The target is a DUF961 family protein from Listeria, or possibly one domain of it. The site combines an extended segment near its N-terminus with a group of strands and loops toward its C-terminus, and the binder is a 92-residue miniprotein.

Target sequence: MLQNIYFKESEFANLEFLGRNELEDLVEGNRQNRKTTHNCYKLMGTKHVGGLNVHIPSDVLVQPFETKTPVKLVNPVVQGIATRSQNGSIINWIVVADNIVPA

Starting binder: GDDEKVSGSFQFEGLKDPNGDELADVVSLQGRAPKDGSPPTLTATTKDGKTIVEPFEVDVDDDDDDDDDEELKKLPEAFLKKAVEVLKKLKQ

The predicted pose of the binder on its target:
């Protein structure tokens, strides 16, 4: 059984779409078989005034929202992600959701 | 402007475990798994400014833990399991 960490509903109150954040996309594979697994979007909300990166599976079509459009997240969870470095692996927390939809 | 730091200091409040139990609020949470065979560690900084460092185990002591791709898949799972444990204790 997978361990996930979940959010209280108010965590993502009053989210607004800010844009696509390709720099933070999740990718896997090596140089010859590199694939984007999740597209990253930047949002802003009451509890996330400095911005919130949300990762959506790359096979999900997110609507082309304009900036500051009110949105909500579908099934947001905290996931860990491990990335390699020269000194080992770093594990960070990211937000993954099934989709971003109109609020 | 991207000179705003989407820093590792963003806060998660109101986190819950899979049972719906509340976890402590954190301003940062990161894991590190050194190459030198040292145990991986979780470092948590709570909203009230406490920093906790705890080692954790990756459950791959059978023969297939030599695979680098296996480590990248199992480290996040073990990390989250430890994080739930630590953040539950801190909520008490």
């Amino acid at each position: 059984m997978l361990q996930n960490i979940y959010f209280k509903e108010s965590e993502f109150a009053n989210l607004e779409f800010l844009g696509r954040n390709e720099l933070e996309d999740l990718v896997e594979g090596n140089r010859q078989n590199r694939k984007t697994t999740h597209n990253c979007y930047k949002l802003m909300g009451t509890k996330h005034v400095g911005g919130l990166n949300v990762h959506i599976p790359s096979d999900v079509l997110v609507q082309p929202f304009e900036t500051k459009t009110p949105v909500k997240l579908v099934n947001p969870v905290v996931q860990g992600i491990a990335t390699r470095s020269q000194n080992g692996s770093i594990i960070n927390w990211i937000v993954v959701a099934d989709n971003i939809v109109p609020a | 402007g991207d000179d705003e730091k989407v820093s590792g200091s963003f806060q998660f409040e109101g986190l819950k475990d899979p049972n719906g139990d509340e976890l402590a609020d954190v301003v940062s949470l990161q894991g590190r798994a050194p190459k030198d065979g040292s145990p991986p560690t979780l470092t948590a900084t709570t909203k009230d400014g406490k920093t906790i460092v705890e080692p954790f185990e990756v459950d791959v002591d059978d023969d297939d833990d030599d695979d680098d791709d296996e480590e990248l898949k199992k480290l996040p799972e073990a990390f989250l399991k430890k994080a739930v444990e630590v953040l539950k204790k801190l909520k008490q």

All structures and effects on binding here come from a prediction model, so they are presumably reasonable guesses, but none is measured.

The first round, E71Q, leaves the score essentially unchanged. Glu71, in the binder's helix, only grazes the target's Arg84 and Ser89, and glutamine makes no lasting contact. The charge seems dispensable, and the starting design remains the incumbent.

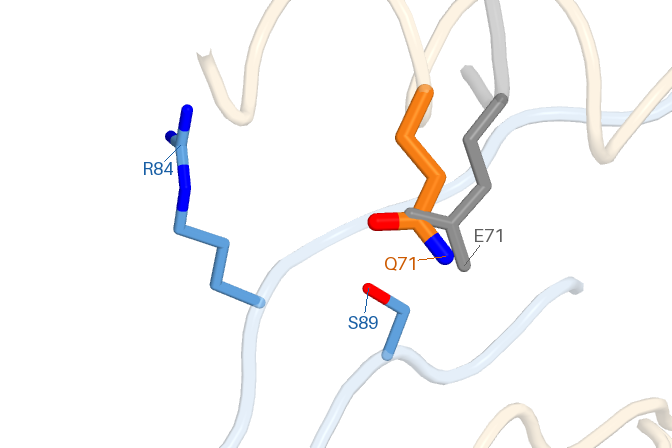
E71Q near target Arg84 and Ser89, with the old side chain gray, the new one orange and target residues blue. In every panel, a dashed line is a polar contact in that particular model; the text goes by what most predictions agree on, which may be fewer bonds.

R32A is also level with the incumbent and is not kept. Arg32, on the binder's strand, brushes the target's Asn87, Ser89, Ile90 and Ile91. Alanine still skims Ser89 and Ile91, so the long side chain apparently contributes little.

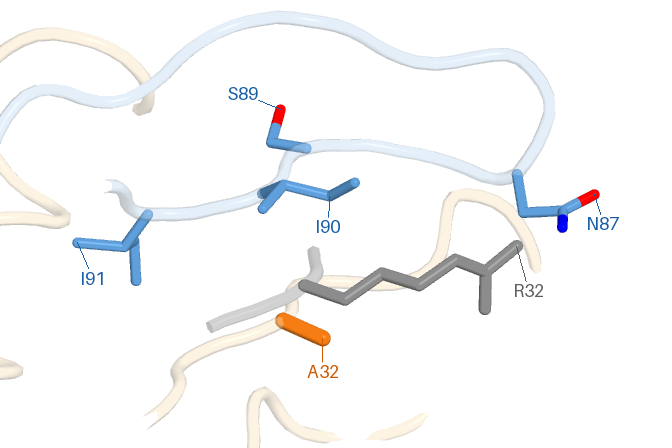
R32A beside target Asn87, Ser89, Ile90 and Ile91.

A83R is expected to hurt badly. The binder's helical Ala83 lies just within reach of target Ile5, and with arginine there the model cannot place the binder reliably. A long, charged side chain probably does not fit this hydrophobic spot.

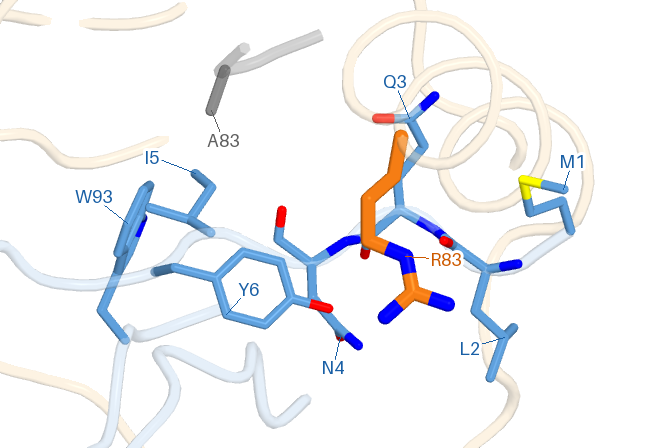
A83R laid onto the earlier pose, with target Met1 through Tyr6 and Trp93.

A33Y is superior by the score and becomes the incumbent. Both residues make the same backbone hydrogen bond to target Ser89, so local contacts do not explain the gain, though tyrosine generally suits a strand better. Farther off, binder Gly8 pairs with target Asn53, and binder Phe10 settles on target Phe7 and Val78, while binder Phe12 leaves Phe7 and Val95.

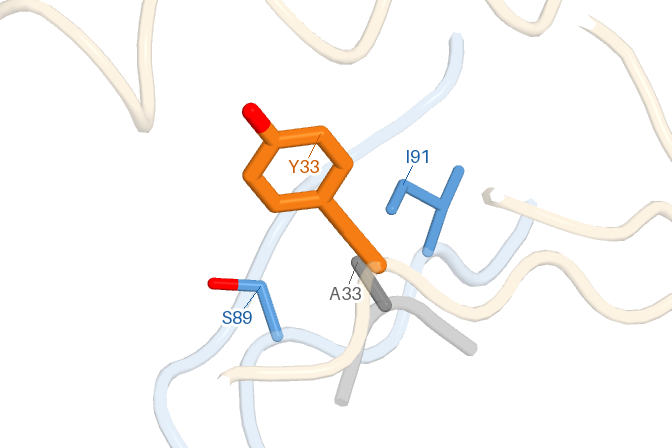
A33Y with target Ser89 and Ile91.

Q30S comes out far inferior by the score. The binder's Gln30 lies against target Ile90, whereas the shorter serine hardly reaches Ile91 and Asn92. Binder Phe10 also slips off target Val78 and Trp93, so the cost may extend beyond the strand.

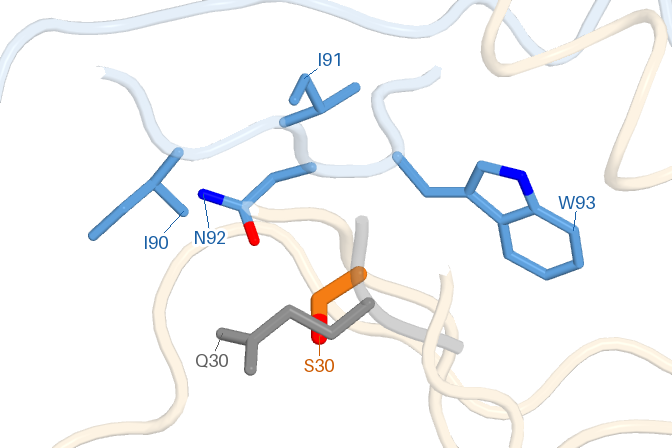
Q30S facing target Ile90, Ile91, Asn92 and Trp93.

K16Y+L80Q+V84I makes no appreciable difference to the score and is set aside. Tyr16 keeps the lysine's contacts with target Tyr6, Phe7 and Lys8. In the helix, Gln80 trades some of leucine's packing for hydrogen bonds to target Trp93 and the backbone of Gln3, Val78 and Gly80, while Ile84 touches Gln3 as well as Ile5. Gains and losses may cancel.

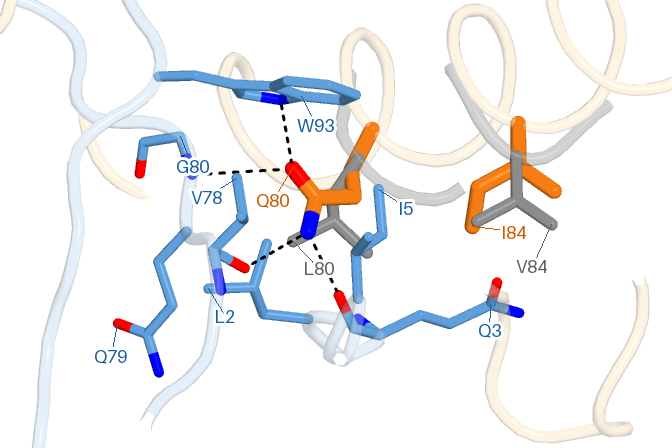
L80Q and V84I among target Leu2, Gln3, Ile5, Val78, Gln79, Gly80 and Trp93.

G8V+F10M+Y33L is expected to hurt. Val8 loses the glycine's backbone bonds to target Gly51 and Asn53. Phe10 had covered target Phe7, Val78, Trp93, Ile94 and Val95, but methionine retains only Trp93 and Val95. Leu33 keeps the bond to target Ser89. The loop losses are plausible causes, though no swap is isolated.

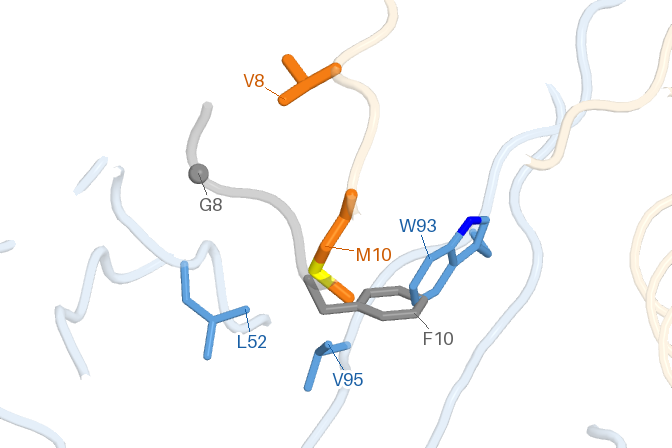
F10M and G8V, with the old binder laid onto the new pose, near target Leu52, Trp93 and Val95.

By the score, S9A+F12L+A83E is inferior. Ala9 gives up the serine's faint contacts around target His48, and Leu12 only skirts target Trp93, where phenylalanine had packed. Glu83 hydrogen-bonds to Trp93 but brings a charge against target Ile5. Either the smaller loop residues or that charge could be responsible.

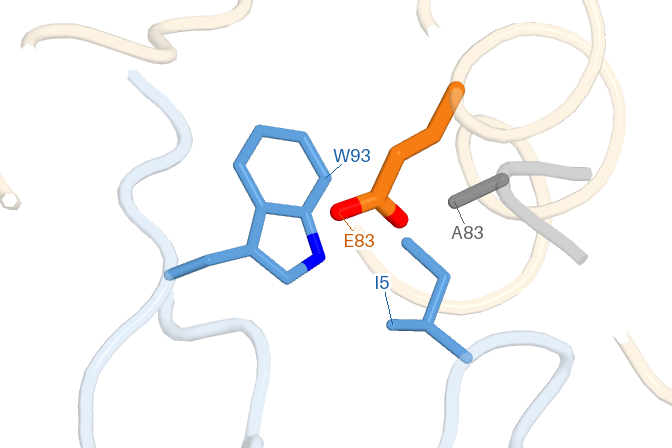
A83E against target Ile5 and Trp93.

E13T+K16Y+P76A is expected to help, and all three swaps pass into the new incumbent. Thr13 hydrogen-bonds to target Glu11, replacing a glutamate that barely met it and may have repelled it. Tyr16 again preserves the lysine's contacts. Ala76 touches only target Gly80, where proline also reached Ile81 and Ala82, but alanine generally suits a helix. Binder Asp69 also gains contacts with target Glu28 and Gly29. The credit cannot be divided among the swaps.

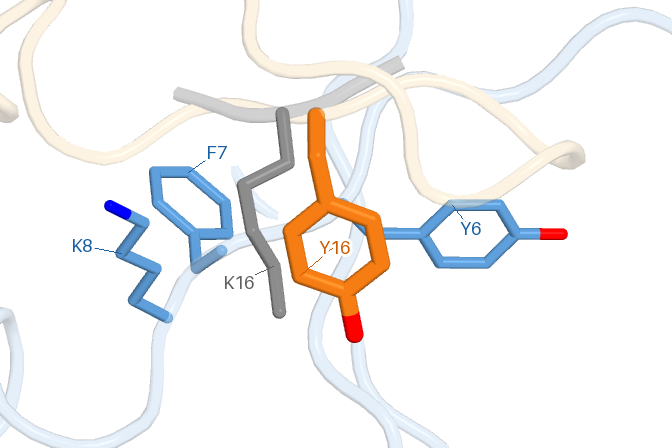
K16Y alongside target Tyr6, Phe7 and Lys8.

F12M is inferior by the score. Methionine keeps the contact with target Trp93 and adds Val78, but binder Phe10 loses both Val78 and Phe7. The rigid ring at position 12 may help hold its neighbor in place.

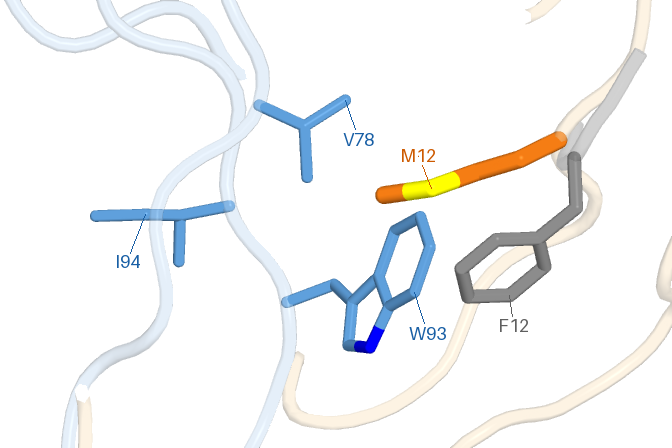
F12M near target Val78, Trp93 and Ile94.

With S9D+F12L+L15P, the swaps are expected to hurt severely. No trustworthy complex emerges, so there are no new contacts to read. In the incumbent, Ser9 grazes target His48, Phe12 rests on Trp93, and Leu15 covers Ile5 and Phe7. Proline could distort the loop where it pairs with the target's backbone, but the other swaps may contribute.

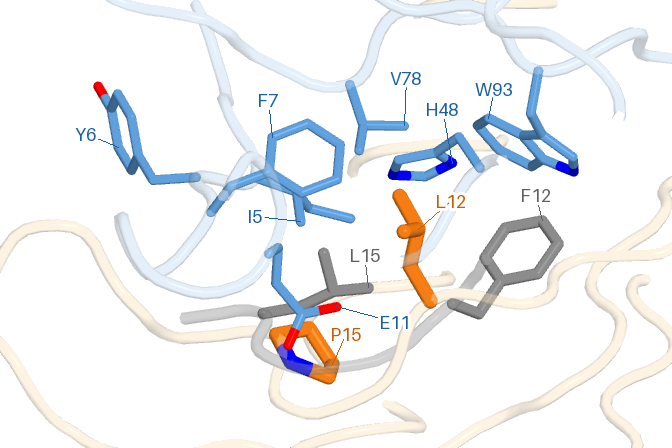
F12L and L15P laid onto the earlier pose, with target Ile5, Tyr6, Phe7, Glu11, His48, Val78 and Trp93.

P18E is expected to hurt. Glutamate keeps the proline's packing on target Asn4 and Tyr6 and even adds a hydrogen bond to the Asn4 backbone. Perhaps the binder's loop needs proline's stiffness more than another bond.

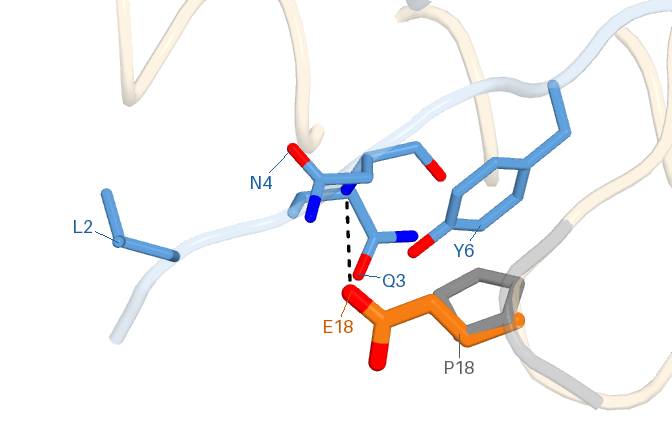
P18E beside target Leu2, Gln3, Asn4 and Tyr6.

The score finds D69E inferior. Both residues sit against target Glu28 and hydrogen-bond to the backbone of Gly29. The extra methylene, however, brings the binder's carboxylate close to that of Glu28, which suggests repulsion.

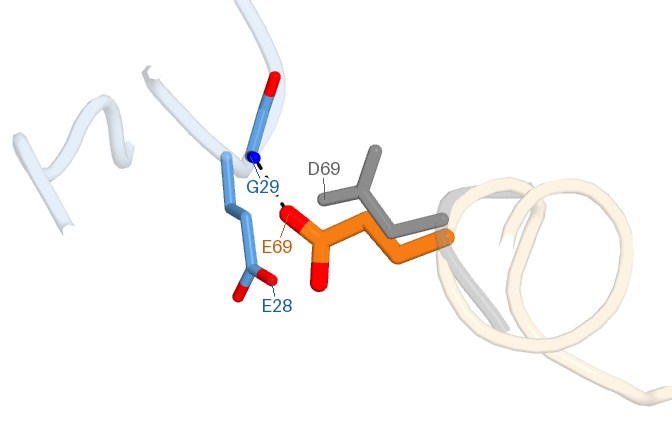
D69E with target Glu28 and Gly29.

L15I+Y16L+L72W is far inferior by the score. Ile15 and Leu16 keep their predecessors' partners between target Ile5 and Lys8, and Trp72 adds target Ser89 to Ala82 and Arg84. These contacts hardly explain so large a drop. Elsewhere, binder Phe10 leaves target Val78 and binder Asp69 leaves Glu28, hinting that the new shapes disturb the fit.

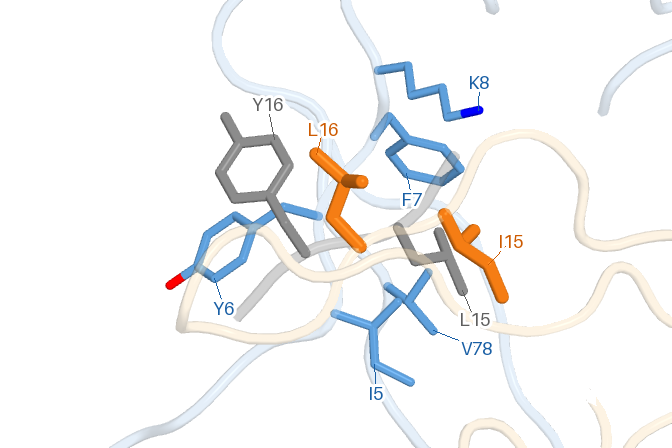
Y16L and L15I along target Ile5, Tyr6, Phe7, Lys8 and Val78.

Q11P is expected to hurt. The binder's Gln11 hydrogen-bonds to the backbone of target Lys47, whereas proline only brushes target Glu11 and His48. It has no hydrogen-bond donor and may also constrain the loop awkwardly.

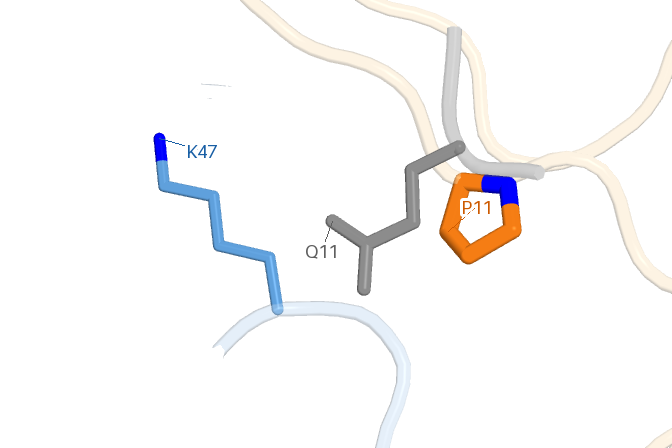
Q11P near target Lys47.

G8I proves inferior by the score. Neither Gly8 in this incumbent nor its replacement holds a steady contact with the target, yet binder Phe10 comes off target Phe7, Val78 and Trp93. The loop may need glycine's backbone freedom to seat that ring, which would also fit the earlier variant carrying valine.

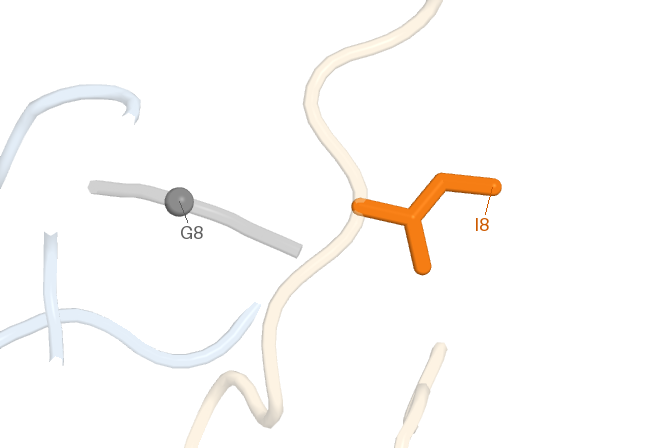
G8I, with the old binder laid onto the new pose and no target residue close enough to draw.

F79G scores about even with the incumbent, which stays. The binder's Phe79 rests on target Ile91, and glycine scarcely touches it. Binder Leu75 now packs on Ile91 instead, perhaps compensating for the missing ring.

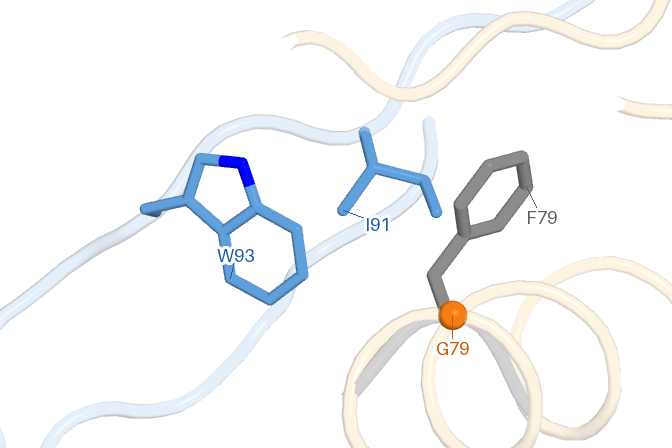
F79G with target Ile91 and Trp93.

The best design overall therefore carries E13T+K16Y+A33Y+P76A. It is far superior to the start by the score, and its interface is predicted with confidence.

Final binder: GDDEKVSGSFQFTGLYDPNGDELADVVSLQGRYPKDGSPPTLTATTKDGKTIVEPFEVDVDDDDDDDDDEELKKLAEAFLKKAVEVLKKLKQ

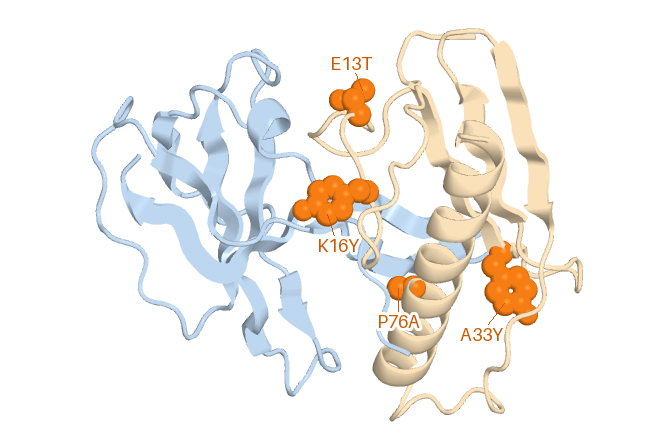
The final complex, with the target pale blue, the binder pale orange and the changed side chains as orange spheres.

The predictions favor a binder that pairs backbone with the target in two places and fills the hydrophobic surface between them. Binder Gly14 and Tyr16 pair with target Lys8 and Tyr6, while binder Gly31 and Tyr33 pair with target Ile91 and Ser89. Tyrosine is preferred to alanine at 33. Binder positions 10 and 12 appear to want phenylalanine against the patch around target Trp93, supported by Leu15 on target Ile5 and Phe7.

The model also prefers glycine at binder position 8, proline at 18, and glutamine at 11 and 30. Threonine at 13, facing target Glu11, is plausible but was never tested alone. The binder's helix presents nonpolar Leu72, Leu75, Ala76, Leu80, Ala83 and Val84, with predicted salt bridges at the rim from binder Asp63 and Asp68 to target Arg84 and from binder Lys73 to target Glu28. Binder positions 32, 71 and 79 tolerate the swaps tried.

The predictions argue against a large charged residue at binder position 83, a longer acid at 69, and branched residues at 8 or new prolines in the contact loop. An added contact is not enough if it unsettles the packing around it.